# Designing an antibody Fv against a Flavobacterium nuclear transport factor 2 family protein

Target, a nuclear transport factor 2 family protein from Flavobacterium: MKIKTVCADKMILQSISESSVKGNKLSNESAAEFYKSIATIPSTMKFQEKILSYNIQIDGTMAHVWTPYEFYLNDKLSHTGVNTFTLFKEKDSWKIIYLIDTRRK

Starting Fv (heavy chain H:, light chain L:, each numbered sequentially): VH: EVQLQQSGAELVKPGASVKLSCTASGFSSKYLLIHWVKQRPEQGLEWIGRILPGYDDIKYDPKFQGKATITADTSSNSAYLQLSSLTSEDTAVYYCSREDGKIPLAYWGQGTLVTVSA VL: DIQMTQSPSSLSASLGGKVTITCKASQDIKDKLAWYQHKPGKGPRLLIHYASKLLPGIPSRFSGSGSGRDYSFSISNLEPEDIATYYCLQTYDGPTFGGGTKLEIK

Backbone model:
Amino acid sequence: MKIKTVCADKMILQSISESSVKGNKLSNESAAEFYKSIATIPSTMKFQEKILSYNIQIDGTMAHVWTPYEFYLNDKLSHTGVNTFTLFKEKDSWKIIYLIDTRRK
Amino acid sequence: EVQLQQSGAELVKPGASVKLSCTASGFSSKYLLIHWVKQRPEQGLEWIGRILPGYDDIKYDPKFQGKATITADTSSNSAYLQLSSLTSEDTAVYYCSREDGKIPLAYWGQGTLVTVSA
Amino acid sequence: DIQMTQSPSSLSASLGGKVTITCKASQDIKDKLAWYQHKPGKGPRLLIHYASKLLPGIPSRFSGSGSGRDYSFSISNLEPEDIATYYCLQTYDGPTFGGGTKLEIK
């Protein structure tokens, strides 16, 4: 699976869920859970993430990427937020070592 | 290996509400659909609705709009079915079911009997 | 929504025999049809998905076929354990169960 080749073995993945009703919550997800979730995406659901812009900062073998996004389920807007990626250049390729996003409806 | 454990039987009065639970064990994913299904005595199975917990995305059969409320708690690997304004028509066994990758409604709980009696 | 018409509603057959149950959808469901066995006191058991694909561990005497709107389910070489109610389920849109077929062995 190509996504495993762009993610570091010990990648840290977190998500911030913001809600005026349920409050703001930080959650953690292991890389293994993330890979499982991608493999089990329901065939009856259409997932689409629209990246609105990219802001990239590079310092040597480290990069930070900021991407505001819109996420759609079955062509309806589900939530919006920002993805942030921290990457490390390992030999000839960049690997994601940390991902945190925000999600709001 | 996946097991769905449902809450125990309920005996409730007309007009009340009840909240049923379904807890998954084995492997957990908030990105798998969880479905609820109703079976009245001597009648067939009826799909109520489903939730995709990781996105809090919920769909109901139109017949259950206003009657059923489906929620989930990803931290406890649980889904819930709340039934409001209970009548005798709500007396039934309620099942939860989870998909397995591309196989919808693959795993099923044991069912929860709800009896609505004056 | 998609209506599923399952026939017959009940049937009686002899051990070792064969039965066939049909489901007709109100529209093309693109082979997204499953067959379940349901016995009292237990949750339904998935036997066949995608019209004809048998689940692991299900005996080969169970079979499914069909396409478009018209689907069939058969049990050959009937055994006492096959006494149950059988349901089709379309999973194309919103899913919808057929009315069920109660099978008795005489």
């Amino acid at each position: 699976m190509k996504i495993k080749t762009v993610c570091a073995d010990k990648m840290i993945l977190q998500s911030i869920s913001e809600s005026s009703v349920k409050g703001n919550k930080l959650s953690n997800e292991s890389a293994a859970e993330f890979y499982k979730s991608i493999a089990t995406i329901p065939s009856t659901m259409k997932f689409q993430e629209k990246i609105l812009s990219y802001n990239i900062q590079i310092d040597g073998t480290m990069a930070h990427v900021w991407t505001p996004y819109e996420f759609y389920l079955n062509d309806k807007l589900s939530h919006t937020g920002v993805n942030t990626f921290t990457l490390f250049k390992e030999k000839d390729s960049w690997k994601i070592i940390y991902l945190i996003d925000t999600r709001r409806k | 290996e996946v097991q769905l454990q449902q809450s125990g039987a309920e005996l409730v009065k007309p007009g009340a509400s009840v909240k049923l639970s379904c807890t998954a064990s084995g492997f957990s994913s908030k990105y798998l659909l969880i479905h609820w299904v109703k079976q009245r005595p001597e009648q067939g199975l009826e799909w109520i609705g489903r939730i995709l917990p990781g996105y809090d995305d919920i769909k109901y059969d139109p017949k259950f709009q206003g009657k059923a409320t489906i929620t989930a708690d990803t931290s406890s690997n649980s889904a819930y079915l709340q039934l409001s304004s209970l009548t005798s028509e709500d007396t039934a066994v309620y099942y939860c079911s989870r998909e397995d990758g591309k196989i919808p409604l693959a795993y099923w709980g044991q069912g929860t009997l709800v009896t609505v009696s004056a | 929504d998609i209506q599923m018409t399952q026939s017959p509603s009940s049937l009686s057959a002899s051990l070792g025999g064969k039965v066939t149950i049909t489901c007709k959808a109100s529209q093309d469901i693109k082979d997204k049809l499953a067959w379940y066995q349901h016995k009292p006191g237990k949750g339904p058991r998935l036997l066949i998905h995608y019209a004809s694909k048998l689940l692991p561990g299900i005996p080969s005497r169970f079979s499914g076929s069909g396409s478009g709107r018209d689907y069939s389910f058969s049990i050959s070489n009937l055994e006492p354990e096959d006494i149950a109610t059988y349901y089709c389920l379309q999973t194309y849109d919103g899913p919808t169960f057929g009315g069920g077929t109660k099978l008795e062995i005489k």

All structures and outcomes here are computed predictions, and none has been tested by experiment.

## Candidate 1

What happens when the starting design receives H:Y31->L in CDR-H1 and H:D56->G in CDR-H2?

Result: Predicted affinity falls, and the starting design remains the current lead. H:Y31 originally rests against target S37, while H:D56 grazes target K22 and K105. The mutant cannot be placed reliably, so its contacts are unknown. Losing an aromatic ring or an acid near the lysines could each be costly.

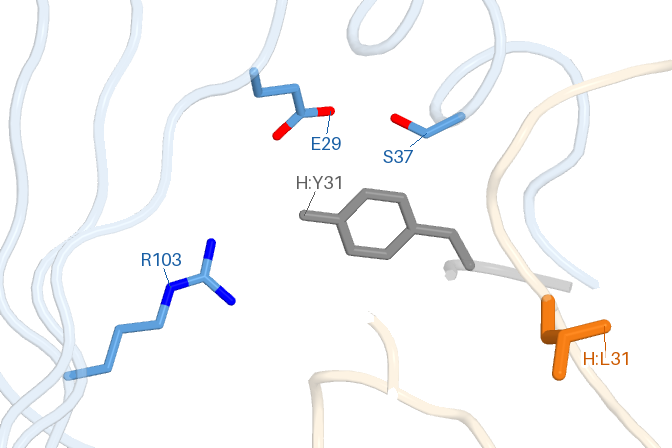
H:Y31->L, overlaid on the earlier pose near target E29, S37 and R103, with the old side chain gray, the new one orange and target residues blue. Dashes in these pictures mark polar contacts in a single prediction; only those that persist from model to model count as bonds in the text.

## Candidate 2

How does the design respond to H:L52->V and H:D56->N, both in CDR-H2?

Result: The calculation disfavors the pair, which is dropped. H:L52 lies against hydrophobic target M45 and F47 in the current lead, but the mutant has no dependable placement. Valine may be too short to reach this patch, and asparagine removes the negative charge near target K22 and K105.

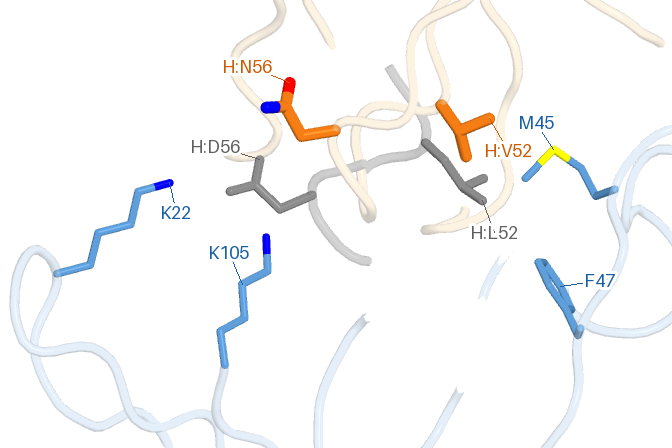
H:L52->V and H:D56->N, with target K22, M45, F47 and K105.

## Candidate 3

What follows from combining H:G54->F in CDR-H2, L:D31->N in CDR-L1 and L:P95->Y in CDR-L3?

Result: The modelled interface improves, making this the current lead. Where glycine hardly reached target R103, H:F54 lies against it, a pairing that suits an aromatic ring and arginine's flat, charged group. L:Y95 contacts and hydrogen-bonds to target T44, whereas proline had no steady partner. H:Y31 also gains target I38 and F47. Position L:31 makes no lasting contact either way, so the new rings are the likelier contributors.

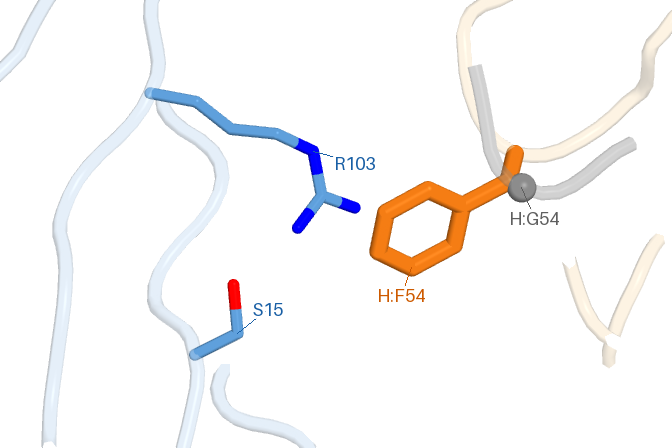
H:G54->F, with target S15 and R103.

## Candidate 4

What is the effect of H:F54->W together with H:K102->H in CDR-H3?

Result: Predicted affinity is essentially unchanged, and the current lead stays. The larger H:W54 keeps target R103, adds a backbone hydrogen bond to it and reaches target S15 and S27. H:H102 trades lysine's contact with target S43 for a hydrogen bond to the backbone of target I41. H:Y31 loses target I38, so gains and losses may cancel.

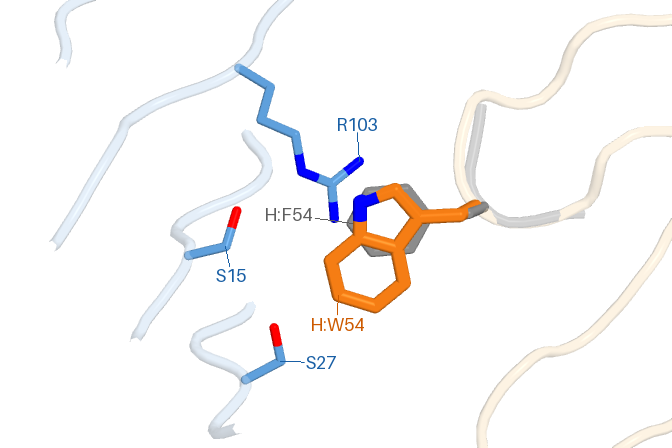
H:F54->W, with target S15, S27 and R103.

## Candidate 5

How do the neighboring CDR-H2 mutations H:F54->I and H:Y55->L fare?

Result: The modelled interaction gets much weaker, and neither is kept. In the current lead, H:F54 meets target R103, while H:Y55 nestles among target F47, F71, L73 and H79 and forms a backbone hydrogen bond to target K105. The mutant's placement is uncertain. Branched aliphatic side chains probably cannot replace the broad faces of these rings.

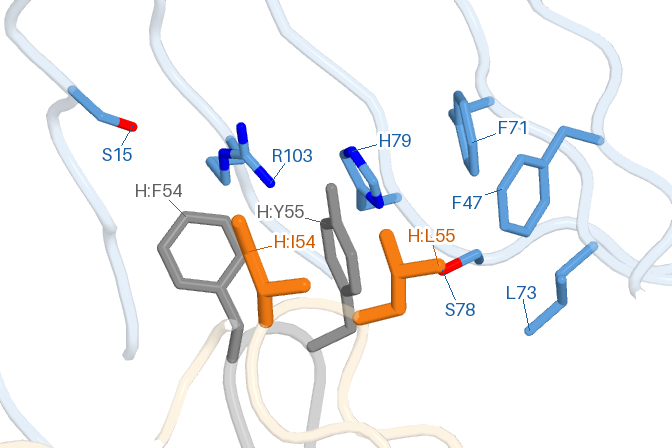
H:Y55->L and H:F54->I, with target S15, F47, F71, L73, S78, H79 and R103.

## Candidate 6

What comes of H:F27->Y in CDR-H1, with H:G101->T and H:K102->W in CDR-H3?

Result: The modelled interface deteriorates, so the current lead stands. Beforehand, H:F27 contacts target K36 and T40, H:G101 skims target A39 through P42, and H:K102 touches target S43. No trustworthy arrangement emerges for the mutant. Extra bulk may crowd CDR-H3 where it passes close to the target, though the new hydroxyl at H:27 could also matter.

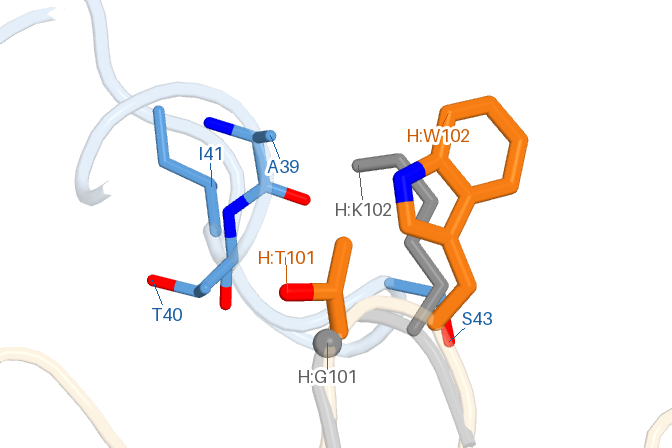
H:G101->T and H:K102->W, overlaid on the earlier pose near target A39, T40, I41 and S43.

## Candidate 7

Where does pairing H:F27->M with H:L52->V leave the design?

Result: Predicted affinity drops, and both mutations are discarded. The ring against target K36 and T40 becomes a flexible chain, and the leucine against target F47 is shortened. The new contacts cannot be assigned with confidence. Valine at H:52 again accompanies a setback, suggesting that it is too small, although it is not tested alone.

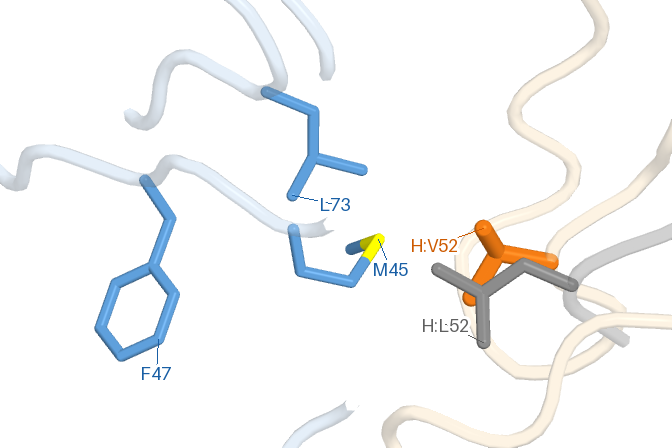
H:L52->V, with target M45, F47 and L73.

## Candidate 8

What does the calculation make of H:K30->R in CDR-H1 and L:T91->Y in CDR-L3?

Result: The pair is favored and enters the current lead. H:R30 preserves lysine's salt bridge with target E29, and L:Y91 brushes target S43 as well as T44. Elsewhere, H:D73 gains a salt bridge with target K25, while H:F27 loses target K36 and H:S29 loses target S37 and T40. These mixed changes do not clearly explain the gain.

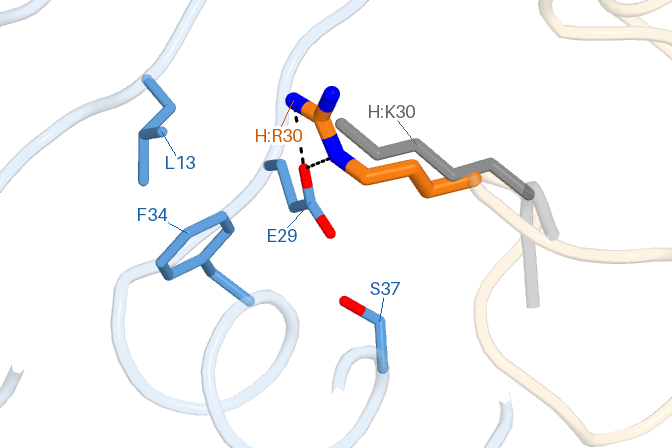
H:K30->R, with target L13, E29, F34 and S37.

## Candidate 9

What happens when CDR-H2 takes H:L52->W, H:F54->D and H:Y55->Q at once?

Result: Predicted affinity falls sharply, and the current lead is retained. There, H:L52 contacts target F47, H:F54 engages target R103, and H:Y55 sits against target F71, L73 and H79. The mutant has no reliable position on the target. Polar side chains probably forfeit the rings' packing, and tryptophan may be too large for H:52, but these effects cannot be separated.

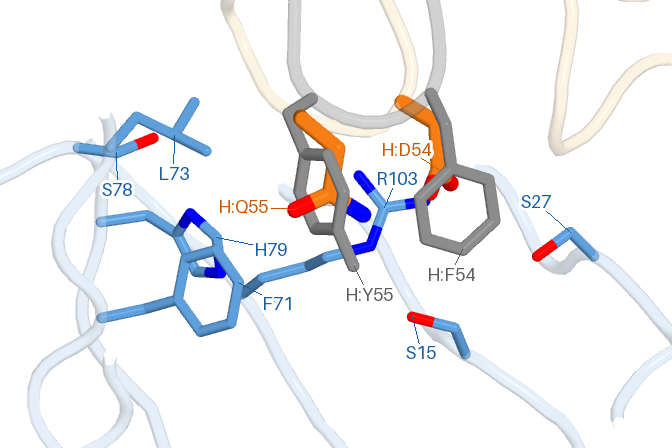
H:Y55->Q and H:F54->D, overlaid on the earlier pose near target S15, S27, F71, L73, S78, H79 and R103.

## Candidate 10

How does H:Y55->K perform alongside H:G101->Y?

Result: The calculation strongly disfavors this candidate, and it is set aside. Its geometry is unresolved, leaving only the earlier contacts as a guide. Lysine would bring a charge to the largely nonpolar patch of target F71, L73 and H79. Tyrosine may not fit where H:G101 runs lightly along target A39 through S43.

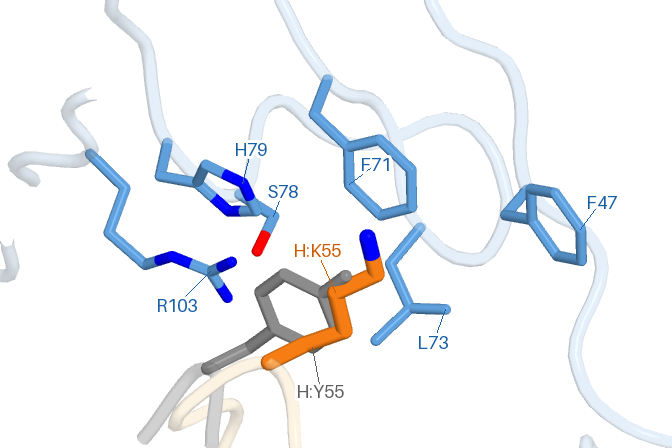
H:Y55->K, with target F47, F71, L73, S78, H79 and R103.

## Candidate 11

What do H:S28->Y in CDR-H1 and H:D100->E in CDR-H3 do together?

Result: The modelled interaction gets stronger, and both are carried forward. Glutamate, one methylene longer, reaches target T40 where aspartate had no steady contact. Position H:28 has no lasting partner before or after, yet its neighbors engage: H:F27 gains target K36 and T40, and H:S29 gains target S37. A better seated CDR-H1 may help offset the loss of the salt bridge between H:D73 and target K25.

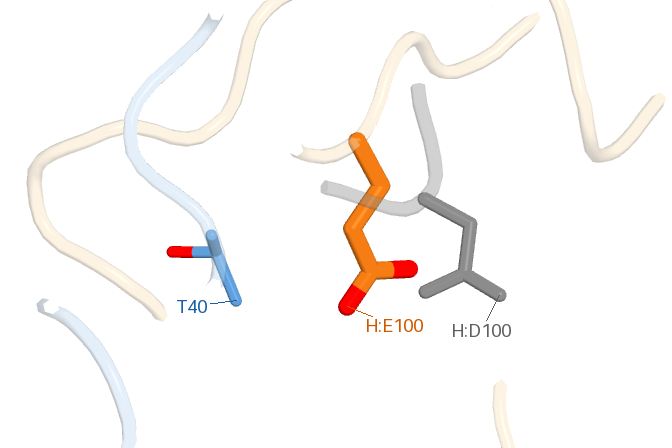
H:D100->E, with target T40.

## Candidate 12

What is the outcome of H:R30->E combined with L:Y95->F?

Result: The modelled interface deteriorates severely, and the current lead is unchanged. Reversing the charge at H:30 replaces the salt bridge to target E29 with one to target R103. L:F95 still touches target T44 but lacks the hydroxyl to hydrogen-bond with it. Although H:L33 gains target M45, H:F54 loses its backbone hydrogen bond to target R103, and H:D56 loses its links to target K22 and K105. The new salt bridge may therefore come at the expense of CDR-H2's polar network.

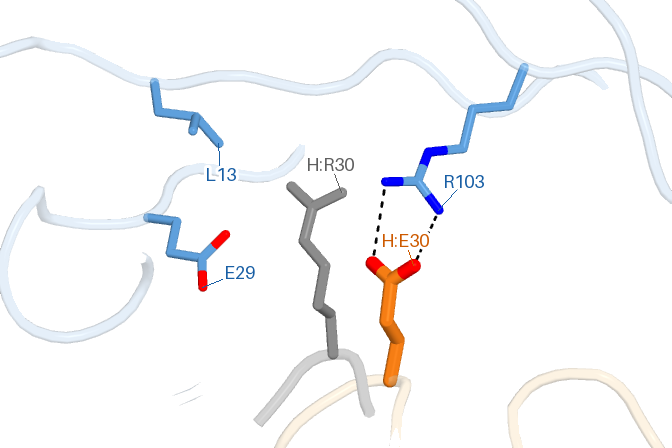
H:R30->E, with target L13, E29 and R103.

## Candidate 13

How does the design fare with H:Y28->I, H:R50->W and H:K102->E, one in each heavy-chain CDR?

Result: Predicted affinity rises, and this becomes the current lead. Arginine at H:50 touched target M45, whereas tryptophan spans target M45 and L73, plausibly a better match for that hydrophobic surface. H:I28 has no steady partner, and H:E102, like lysine, only grazes target S43. H:S29 gains target T40, H:L33 gains target M45, and H:D57 hydrogen-bonds to target S78, while H:Y55 gives up target L73.

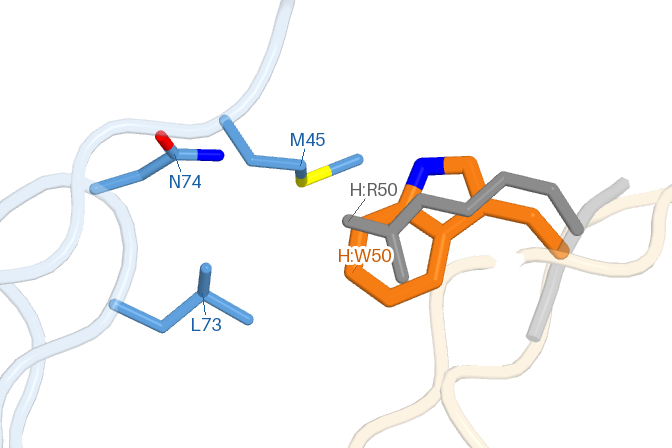
H:R50->W, with target M45, L73 and N74.

## Candidate 14

What follows when CDR-H1 receives H:S29->T and H:Y31->R?

Result: The modelled interaction weakens, and neither mutation is adopted. H:T29 still contacts target S37 and T40 but loses serine's hydrogen bond to the latter. H:R31 keeps target S37 and I41, adding hydrogen bonds to S37, contact with target F34 and a salt bridge with target E29. However, tyrosine's contact with target F47 disappears. H:R30 and H:Y55 gain contacts, but H:F27 loses target S37 and T40, and H:L52 loses target L73. The added polar bonds apparently do not repay the lost packing.

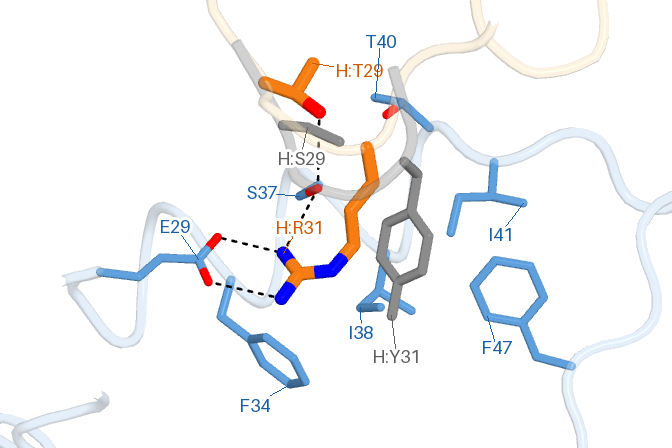
H:Y31->R and H:S29->T, with target E29, F34, S37, I38, T40, I41 and F47.

## Candidate 15

What is the effect of H:F54->D and H:D56->E beside the target's basic residues?

Result: This pair is disfavored by the calculation and left behind. H:D54 keeps the backbone hydrogen bond to target R103 and replaces ring packing with a salt bridge. H:E56 preserves the bonds to target K22 and K105. H:Y31 gains target P42 and H:L52 gains target M45, but H:S29, H:D73 and H:E99 lose contacts with target T40, K25 and P42, respectively. A salt bridge, which requires shedding water, may be worth less here than a ring against arginine.

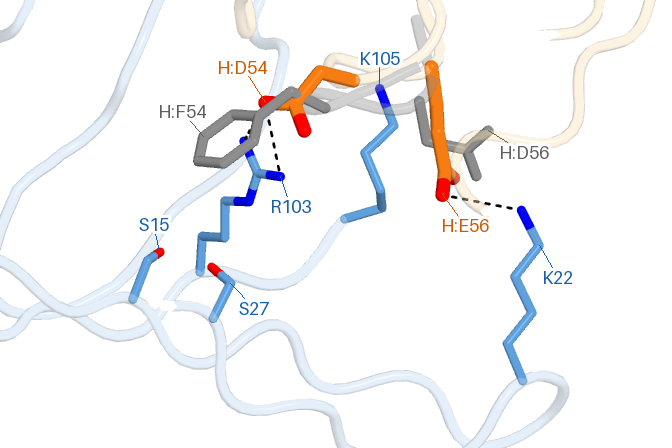
H:D56->E and H:F54->D, with target S15, K22, S27, R103 and K105.

## Candidate 16

What comes of H:L52->F in CDR-H2 with H:I103->H in CDR-H3?

Result: The modelled interface improves, and both join the current lead. Leucine contacted target F47 and L73; phenylalanine also covers target P42 and M45, probably filling the hydrophobic patch more fully. Position H:103 has no steady contact in either form, but an indirect role is possible, since nearby H:E99 gains target T44 and H:E102 hydrogen-bonds to target S43. H:S29 and L:Y95 lose some packing, and H:D73 loses its salt bridge with target K25.

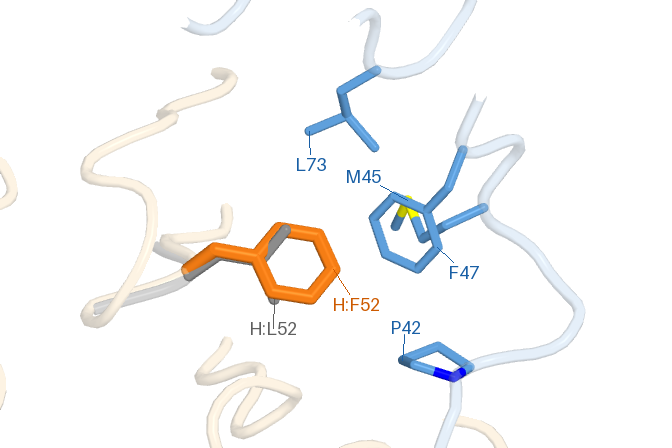
H:L52->F, with target P42, M45, F47 and L73.

## Candidate 17

How does the design respond to H:F54->G and H:D56->G?

Result: Predicted affinity declines, so the current lead holds. H:G54 scarcely reaches target R103, losing both packing and the backbone hydrogen bond. H:G56 loses the salt bridge with target K22 and the backbone hydrogen bond to target K105. H:R30 also ends up near the like charge of target R103. The glycines may loosen the loop as well as remove useful side chains.

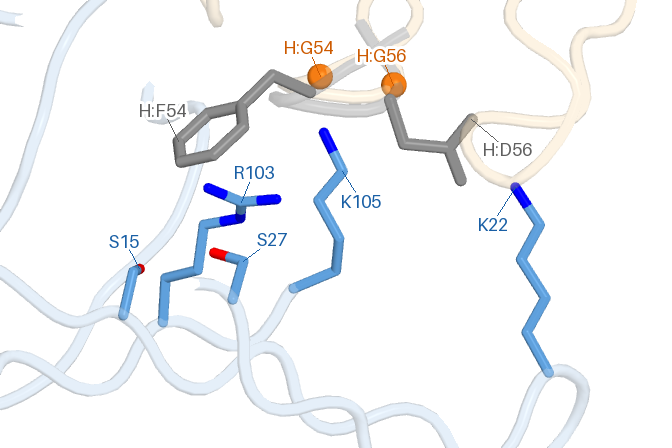
H:F54->G and H:D56->G, with target S15, K22, S27, R103 and K105.

## Candidate 18

What happens with H:F27->W and H:D56->W?

Result: The modelled interaction gets weaker, and the pair is not kept. H:W27 meets the same target residues as phenylalanine: E33, K36, S37 and T40. H:W56 retains the backbone hydrogen bond to target K105, but merely rests against target K22 where aspartate formed a salt bridge. That lost charge pairing is a plausible cause, despite added contact between H:S29 and target T40.

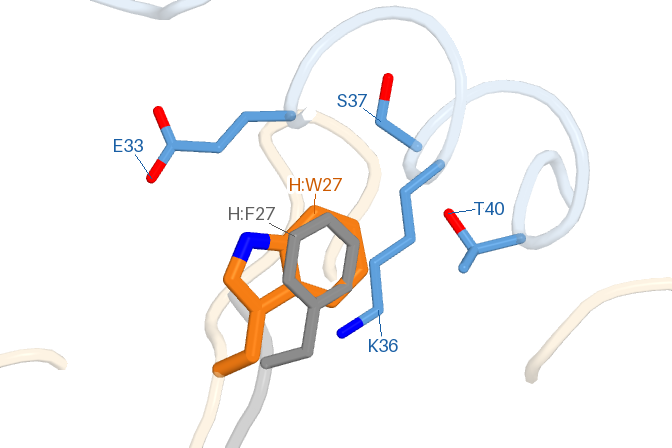
H:F27->W, with target E33, K36, S37 and T40.

## The final design

Candidate 16 is the best overall, with a confidently modelled interface and predicted affinity far above that of the start. It carries H:S28->I, H:K30->R, H:R50->W, H:L52->F, H:G54->F, H:D100->E, H:K102->E, H:I103->H, L:D31->N, L:T91->Y and L:P95->Y.

Final sequence: VH: EVQLQQSGAELVKPGASVKLSCTASGFISRYLLIHWVKQRPEQGLEWIGWIFPFYDDIKYDPKFQGKATITADTSSNSAYLQLSSLTSEDTAVYYCSREEGEHPLAYWGQGTLVTVSA VL: DIQMTQSPSSLSASLGGKVTITCKASQDIKNKLAWYQHKPGKGPRLLIHYASKLLPGIPSRFSGSGSGRDYSFSISNLEPEDIATYYCLQYYDGYTFGGGTKLEIK

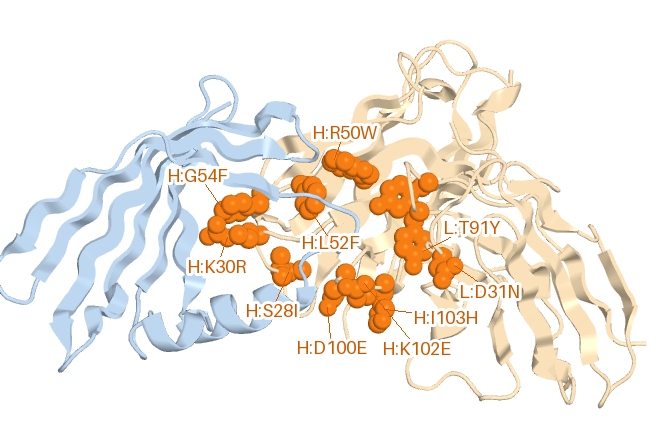
The whole final complex, with the target pale blue, the binder pale orange and side chains that differ from the start as orange spheres.

## What this target wants from a binder

Because mutations come in groups, preferences at single positions are inferred. Above all, the predictions favor an aromatic CDR-H2: H:W50 and H:F52 over the hydrophobic patch of target P42, M45, F47 and L73, H:F54 against target R103, and H:Y55 against target F71 and H79. Tryptophan also appears tolerated at H:54.

Around this core, they favor complementary charges, with a basic H:30 facing target E29 and aspartates at H:56 and H:57 facing target K22 and K105. H:F27, H:S29 and H:Y31 line the target helix around S37. Along target T40 through T44, the favored arrangement has a compact H:G101, packing from H:E100 and L:Y91, and hydrogen bonds from H:E99, H:E102 and L:Y95.

The largest predicted losses come in candidates that replace H:Y55 or combine an acidic H:30 with removal of the L:Y95 hydroxyl. The predictions also argue against valine or tryptophan at H:52, a nonaromatic H:54, added bulk at H:101, and the tested replacements of H:F27, H:Y31 and H:D56. They favor keeping a well-seated ring even when its replacement offers a new salt bridge.